The target is the bacterial flagellar protein FliS.

Target sequence: MSINSMGYEAYRKTQIQTADQGSLILMCYDGAINSLKKAREAQQEHDYQTRAHALGKAQNILWELTNSLNHSAGEIADNLESLYNYMIRRIVDAGYHNSIEPIDEVISYLQELKGSWEQIIKKSS

Starting minibinder sequence: MKSPLEKVKEAIEEVVEKAGDDNRAAAREFLQRLFIKPLPGESQEEAIERFKKRLLRVLLGEDDDQ

Co-folded model of the target and the binder:
Amino acid sequence: MSINSMGYEAYRKTQIQTADQGSLILMCYDGAINSLKKAREAQQEHDYQTRAHALGKAQNILWELTNSLNHSAGEIADNLESLYNYMIRRIVDAGYHNSIEPIDEVISYLQELKGSWEQIIKKSS
Amino acid sequence: MKSPLEKVKEAIEEVVEKAGDDNRAAAREFLQRLFIKPLPGESQEEAIERFKKRLLRVLLGEDDDQ
């Protein structure tokens, strides 16, 4: 029964379609974090098909963030690219070794970065 | 030396500090310069709409990885 899932997708579609640029970046972070958490749960349940799909989704989101970078913005773009590529490599490593540690490492980095972006994007109510 | 994570966090903190209470436009301009780069001939609005379409596929279209 997918009625709640269909309503959730319509809600999420509207969120993305109406979002400003900063909100889109935060949605990428939330999407990647949630996909990695799903992969972690799937591994604990030995559901490796769900795990592989969830790891792939997180990789795709990080790839979109990487491809969106404007390197004329300076050294910060280079450093972000390095971080996103490292995170992608760790996600690949988690899939290869069936390990949780790289998943938790990437979640931690994404949460730290998200908190930093929130200082810019959600400052002042 | 500082890791890339530390360098990024410091850069963001510096923007937040300089933006302070009165310089929110500079913080937004920082994000616009950094993410969602327009293609040649593309406006920033067009680039954002292109990014939204990609994000819809990635976040909602779970069978896009073909």

All structures and binding outcomes here are computed predictions, with no measurements behind them.

In the first trial, Ala27→Leu/Phe35→Asn/Phe51→Asp is predicted to be neutral for affinity. The binder's Leu27 adds the target's Lys123 and Ser124, but Asn35 gives up the target's Leu69 and Trp117, and Asp51 loses its Leu24 contact. Gains may offset losses, though we cannot separate them. The starting design remains the running best.

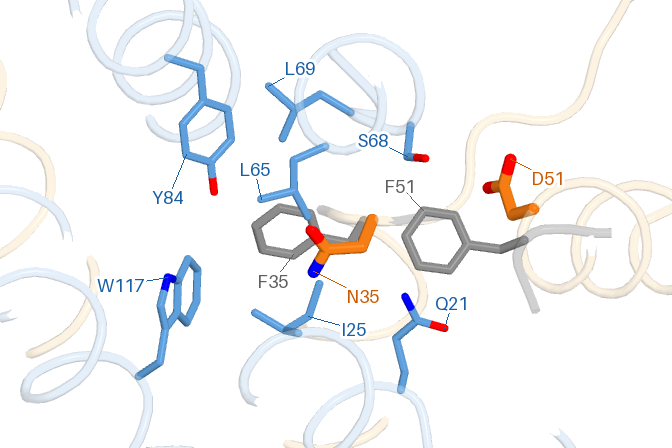
Phe35→Asn and Phe51→Asp, with old side chains gray, new ones orange, and target residues including Ile25, Ser68, Leu69 and Trp117 blue. Here and below, any dashes link polar atoms that lie close in one sampled model; a bond that most other predictions lack is treated as absent in the text.

If we apply Lys9→Gln/Arg24→Tyr/Leu31→Gln, predicted binding stays flat. The binder's Gln9 turns a salt bridge with the target's Glu112 into a hydrogen bond. Its Tyr24 rests against the target's Lys123 and Ser124, without the old hydrogen bond, and its Gln31 keeps only the target's Trp117. The lost contacts seem dispensable in this combination, and we carry nothing forward.

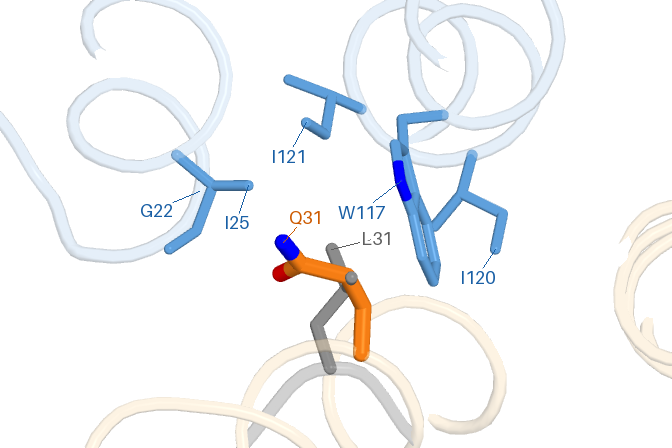
Leu31→Gln beside the target's Ile25, Trp117, Ile120 and Ile121.

As for Leu34→Val, this binder is predicted to hold the target more tightly. In the second helix, leucine reaches the target's Leu69, Ala73, Ile76, Ala77, Leu80 and Trp117. Valine keeps just Ile76 and the backbone hydrogen bond to the target's Asn70. Why would less contact help? Perhaps leucine crowds this spot and a compact side chain fits more easily. This becomes the running best.

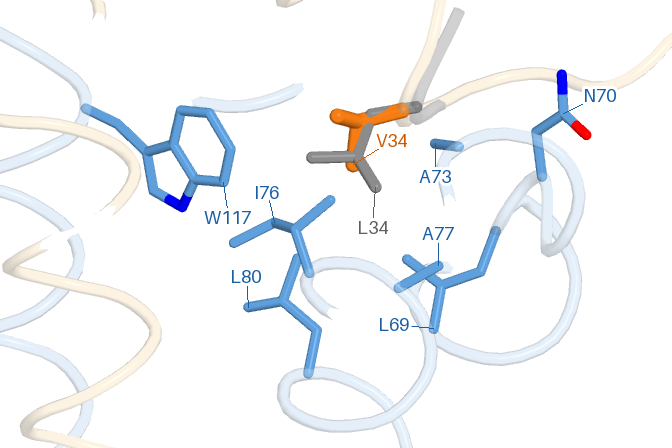
Leu34→Val among the target's Leu69, Asn70, Ile76, Leu80 and Trp117.

The Gln32→Leu/Val34→Tyr pair reduces predicted affinity. The binder's Leu32 extends from the target's Gln21 to Gly22 and Ile121, and its Tyr34 hydrogen-bonds to the backbone of the target's Ala73. Meanwhile, the binder's Val8 and Ile12 lose the target's Ile76 and Ile120, respectively. The bulky ring may displace the first helix, but either replacement could be responsible. We keep neither.

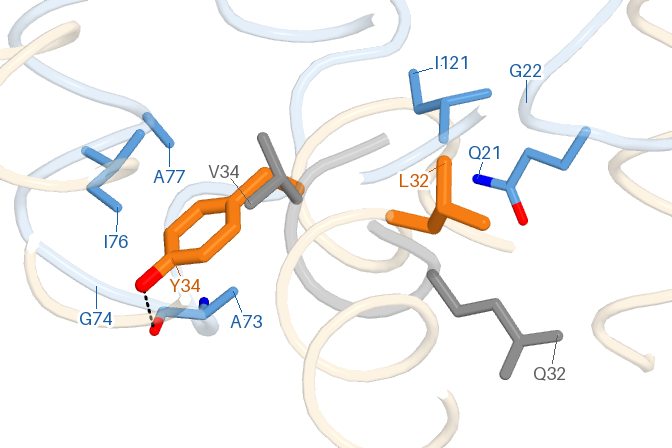
Val34→Tyr and Gln32→Leu with the target's Gln21, Ala73, Ile76 and Ile121.

If we make Gln32→Glu/Ile48→Val, binding is expected to hold level. The binder's Glu32 only grazes the target's Gln21, where glutamine sat against it, and position 48 hardly reaches the target with either side chain. Little seems at stake in these contacts, and the running best stands.

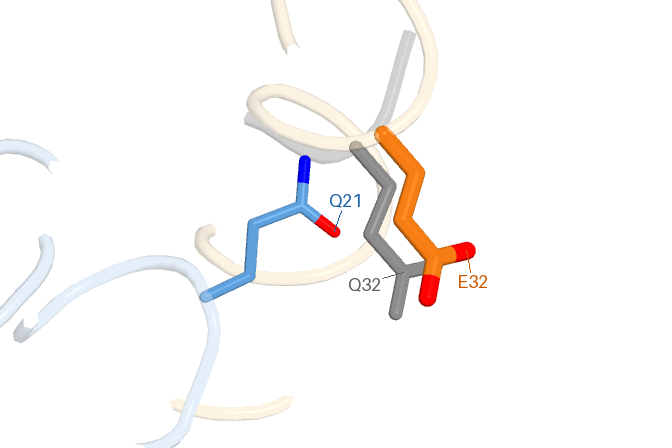
Gln32→Glu next to the target's Gln21.

With Leu5→Ile/Leu55→Met/Leu59→Pro, the modelled binder holds the target more loosely. Its Ile5 adds the target's Glu112, while its Met55 loses the target's Leu24. Its Pro59 forfeits packing against the target's Ile16 and Ile61 and a backbone hydrogen bond to Lys57. Proline within the third helix is the natural suspect, although it is not tested alone. All three are dropped.

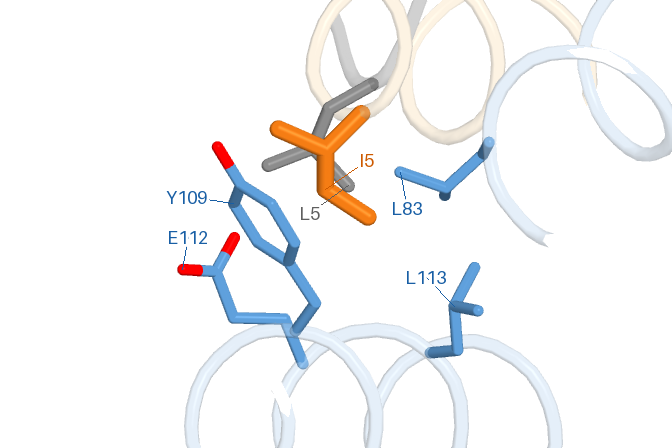
Leu5→Ile against the target's Leu83, Tyr109, Glu112 and Leu113.

The Gln32→Arg/Val34→Ala/Leu56→Phe combination sharply reduces computed affinity. The binder's Arg32 gains a backbone hydrogen bond to the target's Gln21, but its Ala34 no longer reaches the target's Ile76, and its Phe56 loses the target's Ile16. The salt bridge from binder Lys7 to target Glu75 also disappears. These losses may add up, and the running best is unchanged.

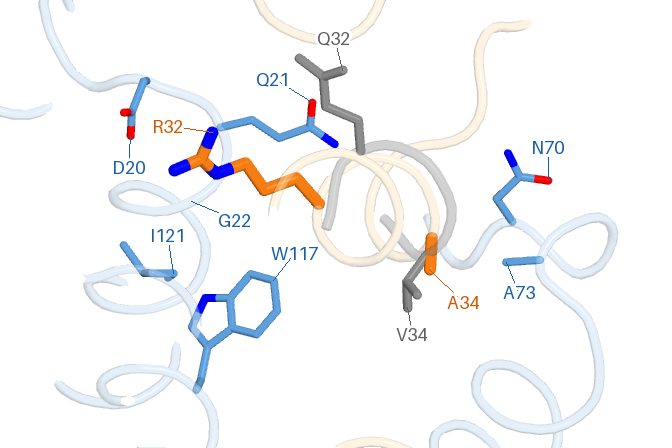
Val34→Ala and Gln32→Arg near the target's Gln21, Gly22, Asn70 and Ala73.

Apply Val8→Ile/Val16→Leu/Arg24→Lys, and predicted binding stays about where it is. The binder's Ile8 adds the target's Leu83 to valine's contacts, while its Leu16 and Lys24 both reach the target's Lys123. Extra contact alone is apparently not enough, so we set these aside.

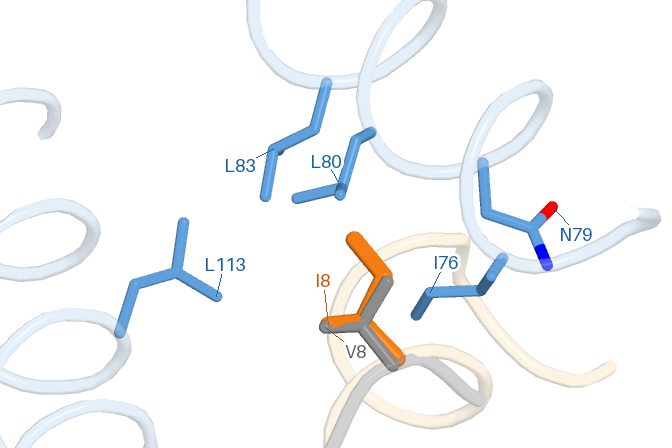
Val8→Ile among the target's Ile76, Asn79, Leu80, Leu83 and Leu113.

As for Arg24→Pro, the design is predicted to bind much like the running best. Arginine here, early in the second helix, only brushes the target's last few residues, and proline only brushes its Lys123. Helices often tolerate proline near their beginning, which may explain the indifference. The running best keeps arginine.

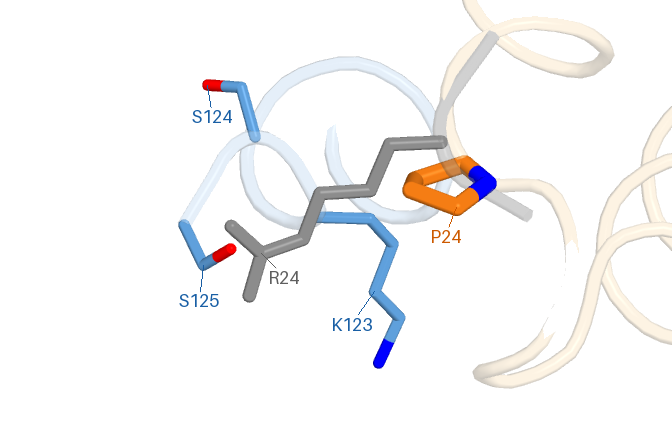
Arg24→Pro beside the target's Lys123, Ser124 and Ser125.

The Val16→Leu/Arg24→Pro/Glu62→Ile combination enhances predicted affinity. The binder's Leu16 retains the target's Gln119 and Ile120 and adds Lys123, and its Pro24 now meets the target's Ser124. In the binder's tail, Glu62 skims the target's Lys13, whereas Ile62 has no lasting contact. The first two replacements have each appeared in neutral trials, so the gain may come from Ile62 or from the combination. All three enter the running best.

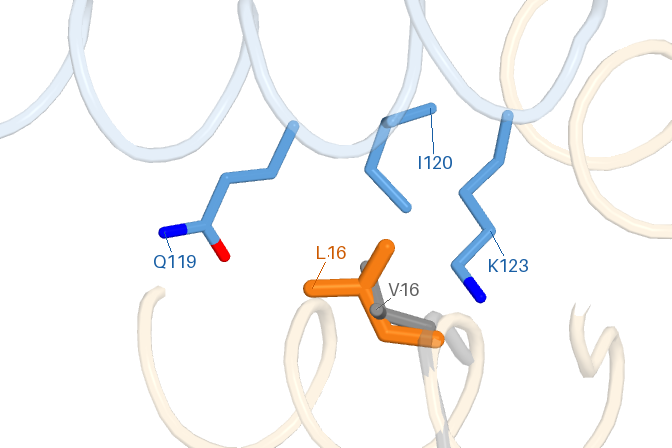
Val16→Leu with the target's Gln119, Ile120 and Lys123.

If we introduce Pro24→Lys/Gln32→Arg/Val34→Ala, computed binding goes down. The binder's Lys24 leaves the target's Ser124, its Arg32 reaches the target's Trp117, and its Ala34 keeps the backbone bond to the target's Asn70. The first helix loses packing against the target's Ser116, Gln119 and Ile120, which may account for the decline. None is retained.

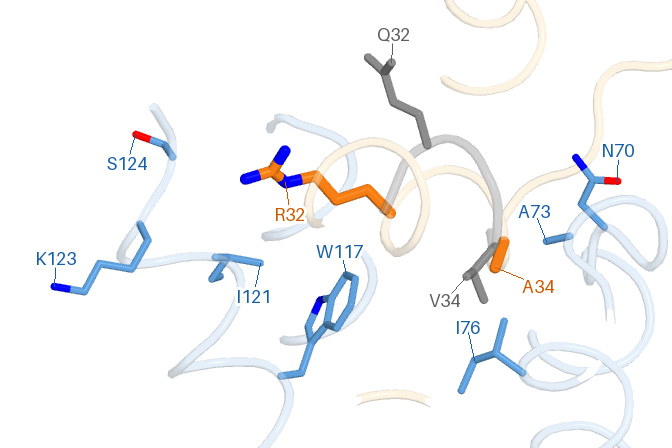
Val34→Ala and Gln32→Arg with the target's Asn70, Ile76 and Trp117.

With Val34→Ala alone, the binder is expected to hold on more loosely. The backbone bond to the target's Asn70 survives, but the binder's Phe30 loses the target's Trp117, and its Phe35 loses the target's Leu69 and Gln21. Valine may brace these aromatic neighbours in a way alanine is too small to manage. Valine stays.

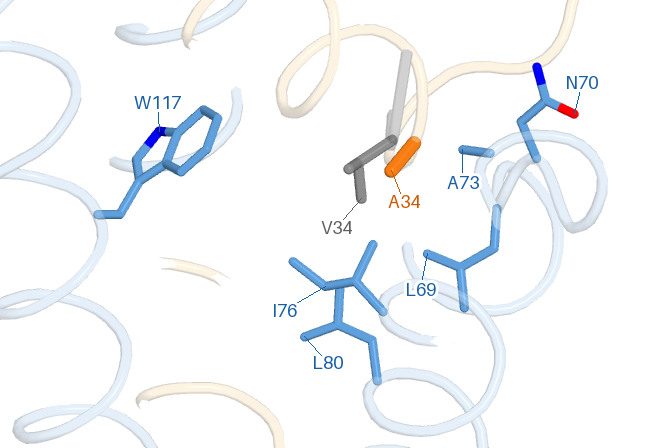
Val34→Ala among the target's Leu69, Asn70, Ile76 and Trp117.

The Val15→Ala/Ala26→Ile pair raises modelled affinity. The binder's Ala15 largely withdraws from the target's Ile120, position 26 makes no stable target contact before or after, and the binder's Ala19 newly meets the target's Lys123. These contacts do not readily explain the gain, though the binder's helices may settle together differently. Both replacements join the running best.

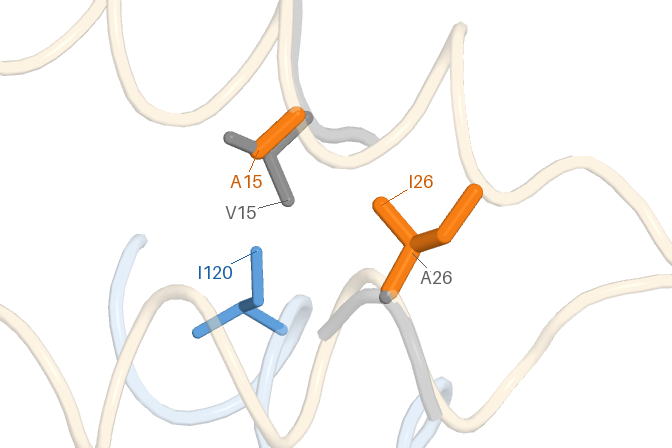
Val15→Ala and Ala26→Ile with the target's Ile120.

If Arg28→Gln/Leu60→Glu goes in, predicted binding falls. The binder's Gln28 loses arginine's hydrogen bond to the backbone of the target's Ser124. Its Glu60 abandons leucine's packing against the target's Arg12, Lys13 and Ile16, and brings a negative charge near the target's Glu9. Lost contacts and repulsion could both contribute, and we keep neither replacement.

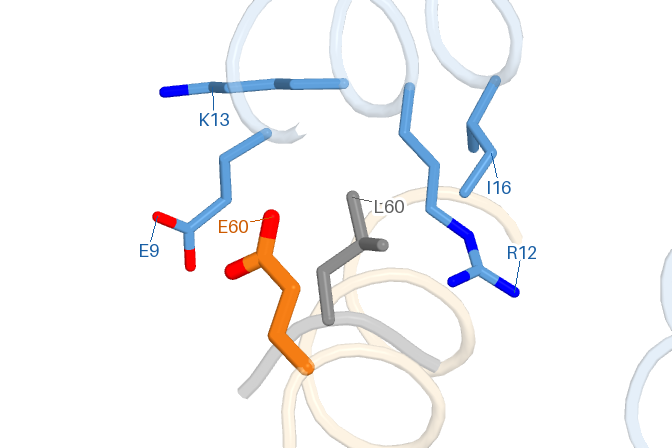
Leu60→Glu near the target's Glu9, Arg12, Lys13 and Ile16.

Turning to Phe35→Pro/Leu59→Pro, this design is predicted to bind far more loosely. The binder's Pro35 keeps the target's Ile25 and Trp117 but loses Leu69 and the hydrogen bond to Gln21. The backbone bond between binder Ile36 and target Ser68 goes too, and the binder's Pro59 again surrenders the target's Ile16 and Ile61. The prolines plausibly distort both loop and helix. The running best stands.

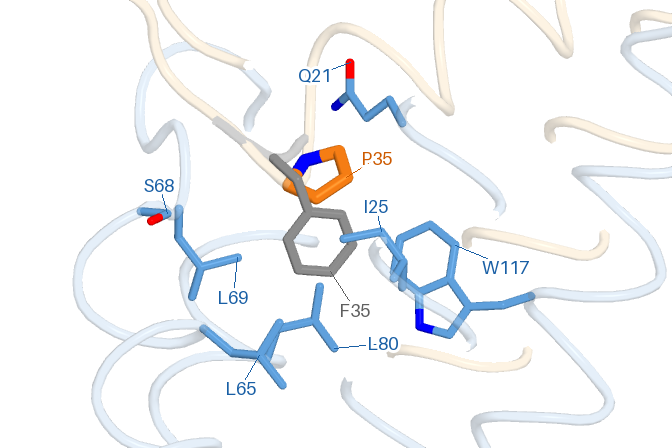
Phe35→Pro among the target's Gln21, Ile25, Ser68, Leu69 and Trp117.

The Pro24→Ser/Gln32→Leu pair greatly reduces predicted affinity. The two positions still touch the target's Ser124 and Gln21, respectively, so their own contacts explain little. However, the binder's Leu16, Ala19 and Asp21 all lose the target's Lys123. Proline may help shape the turn facing that lysine in this design, but Leu32 has also appeared in another losing trial. We keep neither.

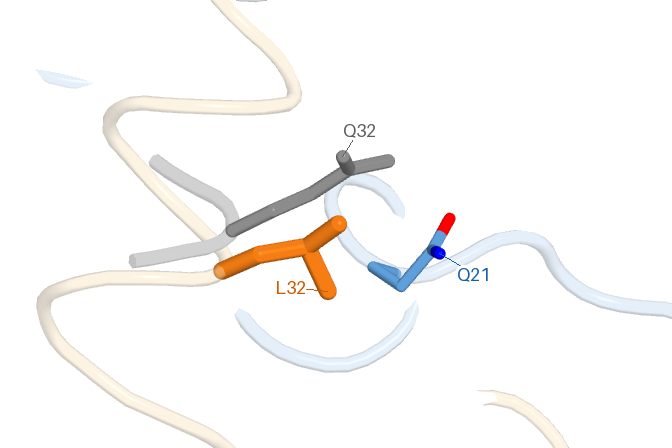
Gln32→Leu beside the target's Gln21.

The best design overall carries Val15→Ala/Val16→Leu/Arg24→Pro/Ala26→Ile/Leu34→Val/Glu62→Ile. It is predicted to bind far better than the start, with a confidently modelled interface.

Final sequence: MKSPLEKVKEAIEEALEKAGDDNPAIAREFLQRVFIKPLPGESQEEAIERFKKRLLRVLLGIDDDQ

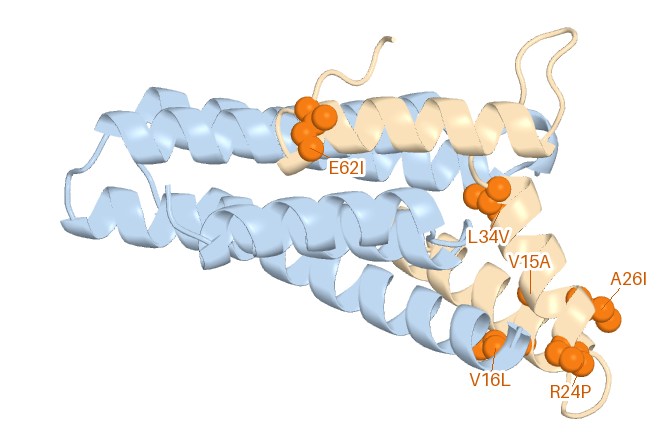
The whole final complex, with the target pale blue, the binder pale orange, and side chains that differ from the start as orange spheres.

So what does FliS want from a binder? The predictions favor a broad hydrophobic face with polar contacts around it. On the binder's first helix, Leu5, Val8 and Ile12 cover the target's Ile76, Leu83, Leu113 and Trp117, while its Lys7 and Lys9 pair with the target's Glu75 and Glu112. The binder's Phe30, Leu31 and Phe35 gather around the target's Trp117, and its backbone from 33 to 37 bonds to the target's Ser68 and Asn70. On the third helix, leucines 55, 56, 59 and 60 cover the target's Ile16, Leu24, Cys28 and Ile61.

The clearest predicted preference is for a compact, branched side chain at binder position 34, where valine beats both leucine and alanine. The binder's Leu16, Pro24 and Ile62 are favored as a group, as are Ala15 and Ile26, and both groups come with added contact at the target's Lys123.

The predictions argue against proline at binder positions 35 and 59, an acid at 60, tyrosine at 34, and leucine or arginine at 32, although each appears only alongside other replacements. Above all, they favor side chains that fit and preserve their neighbours' contacts over those that simply touch more of the target.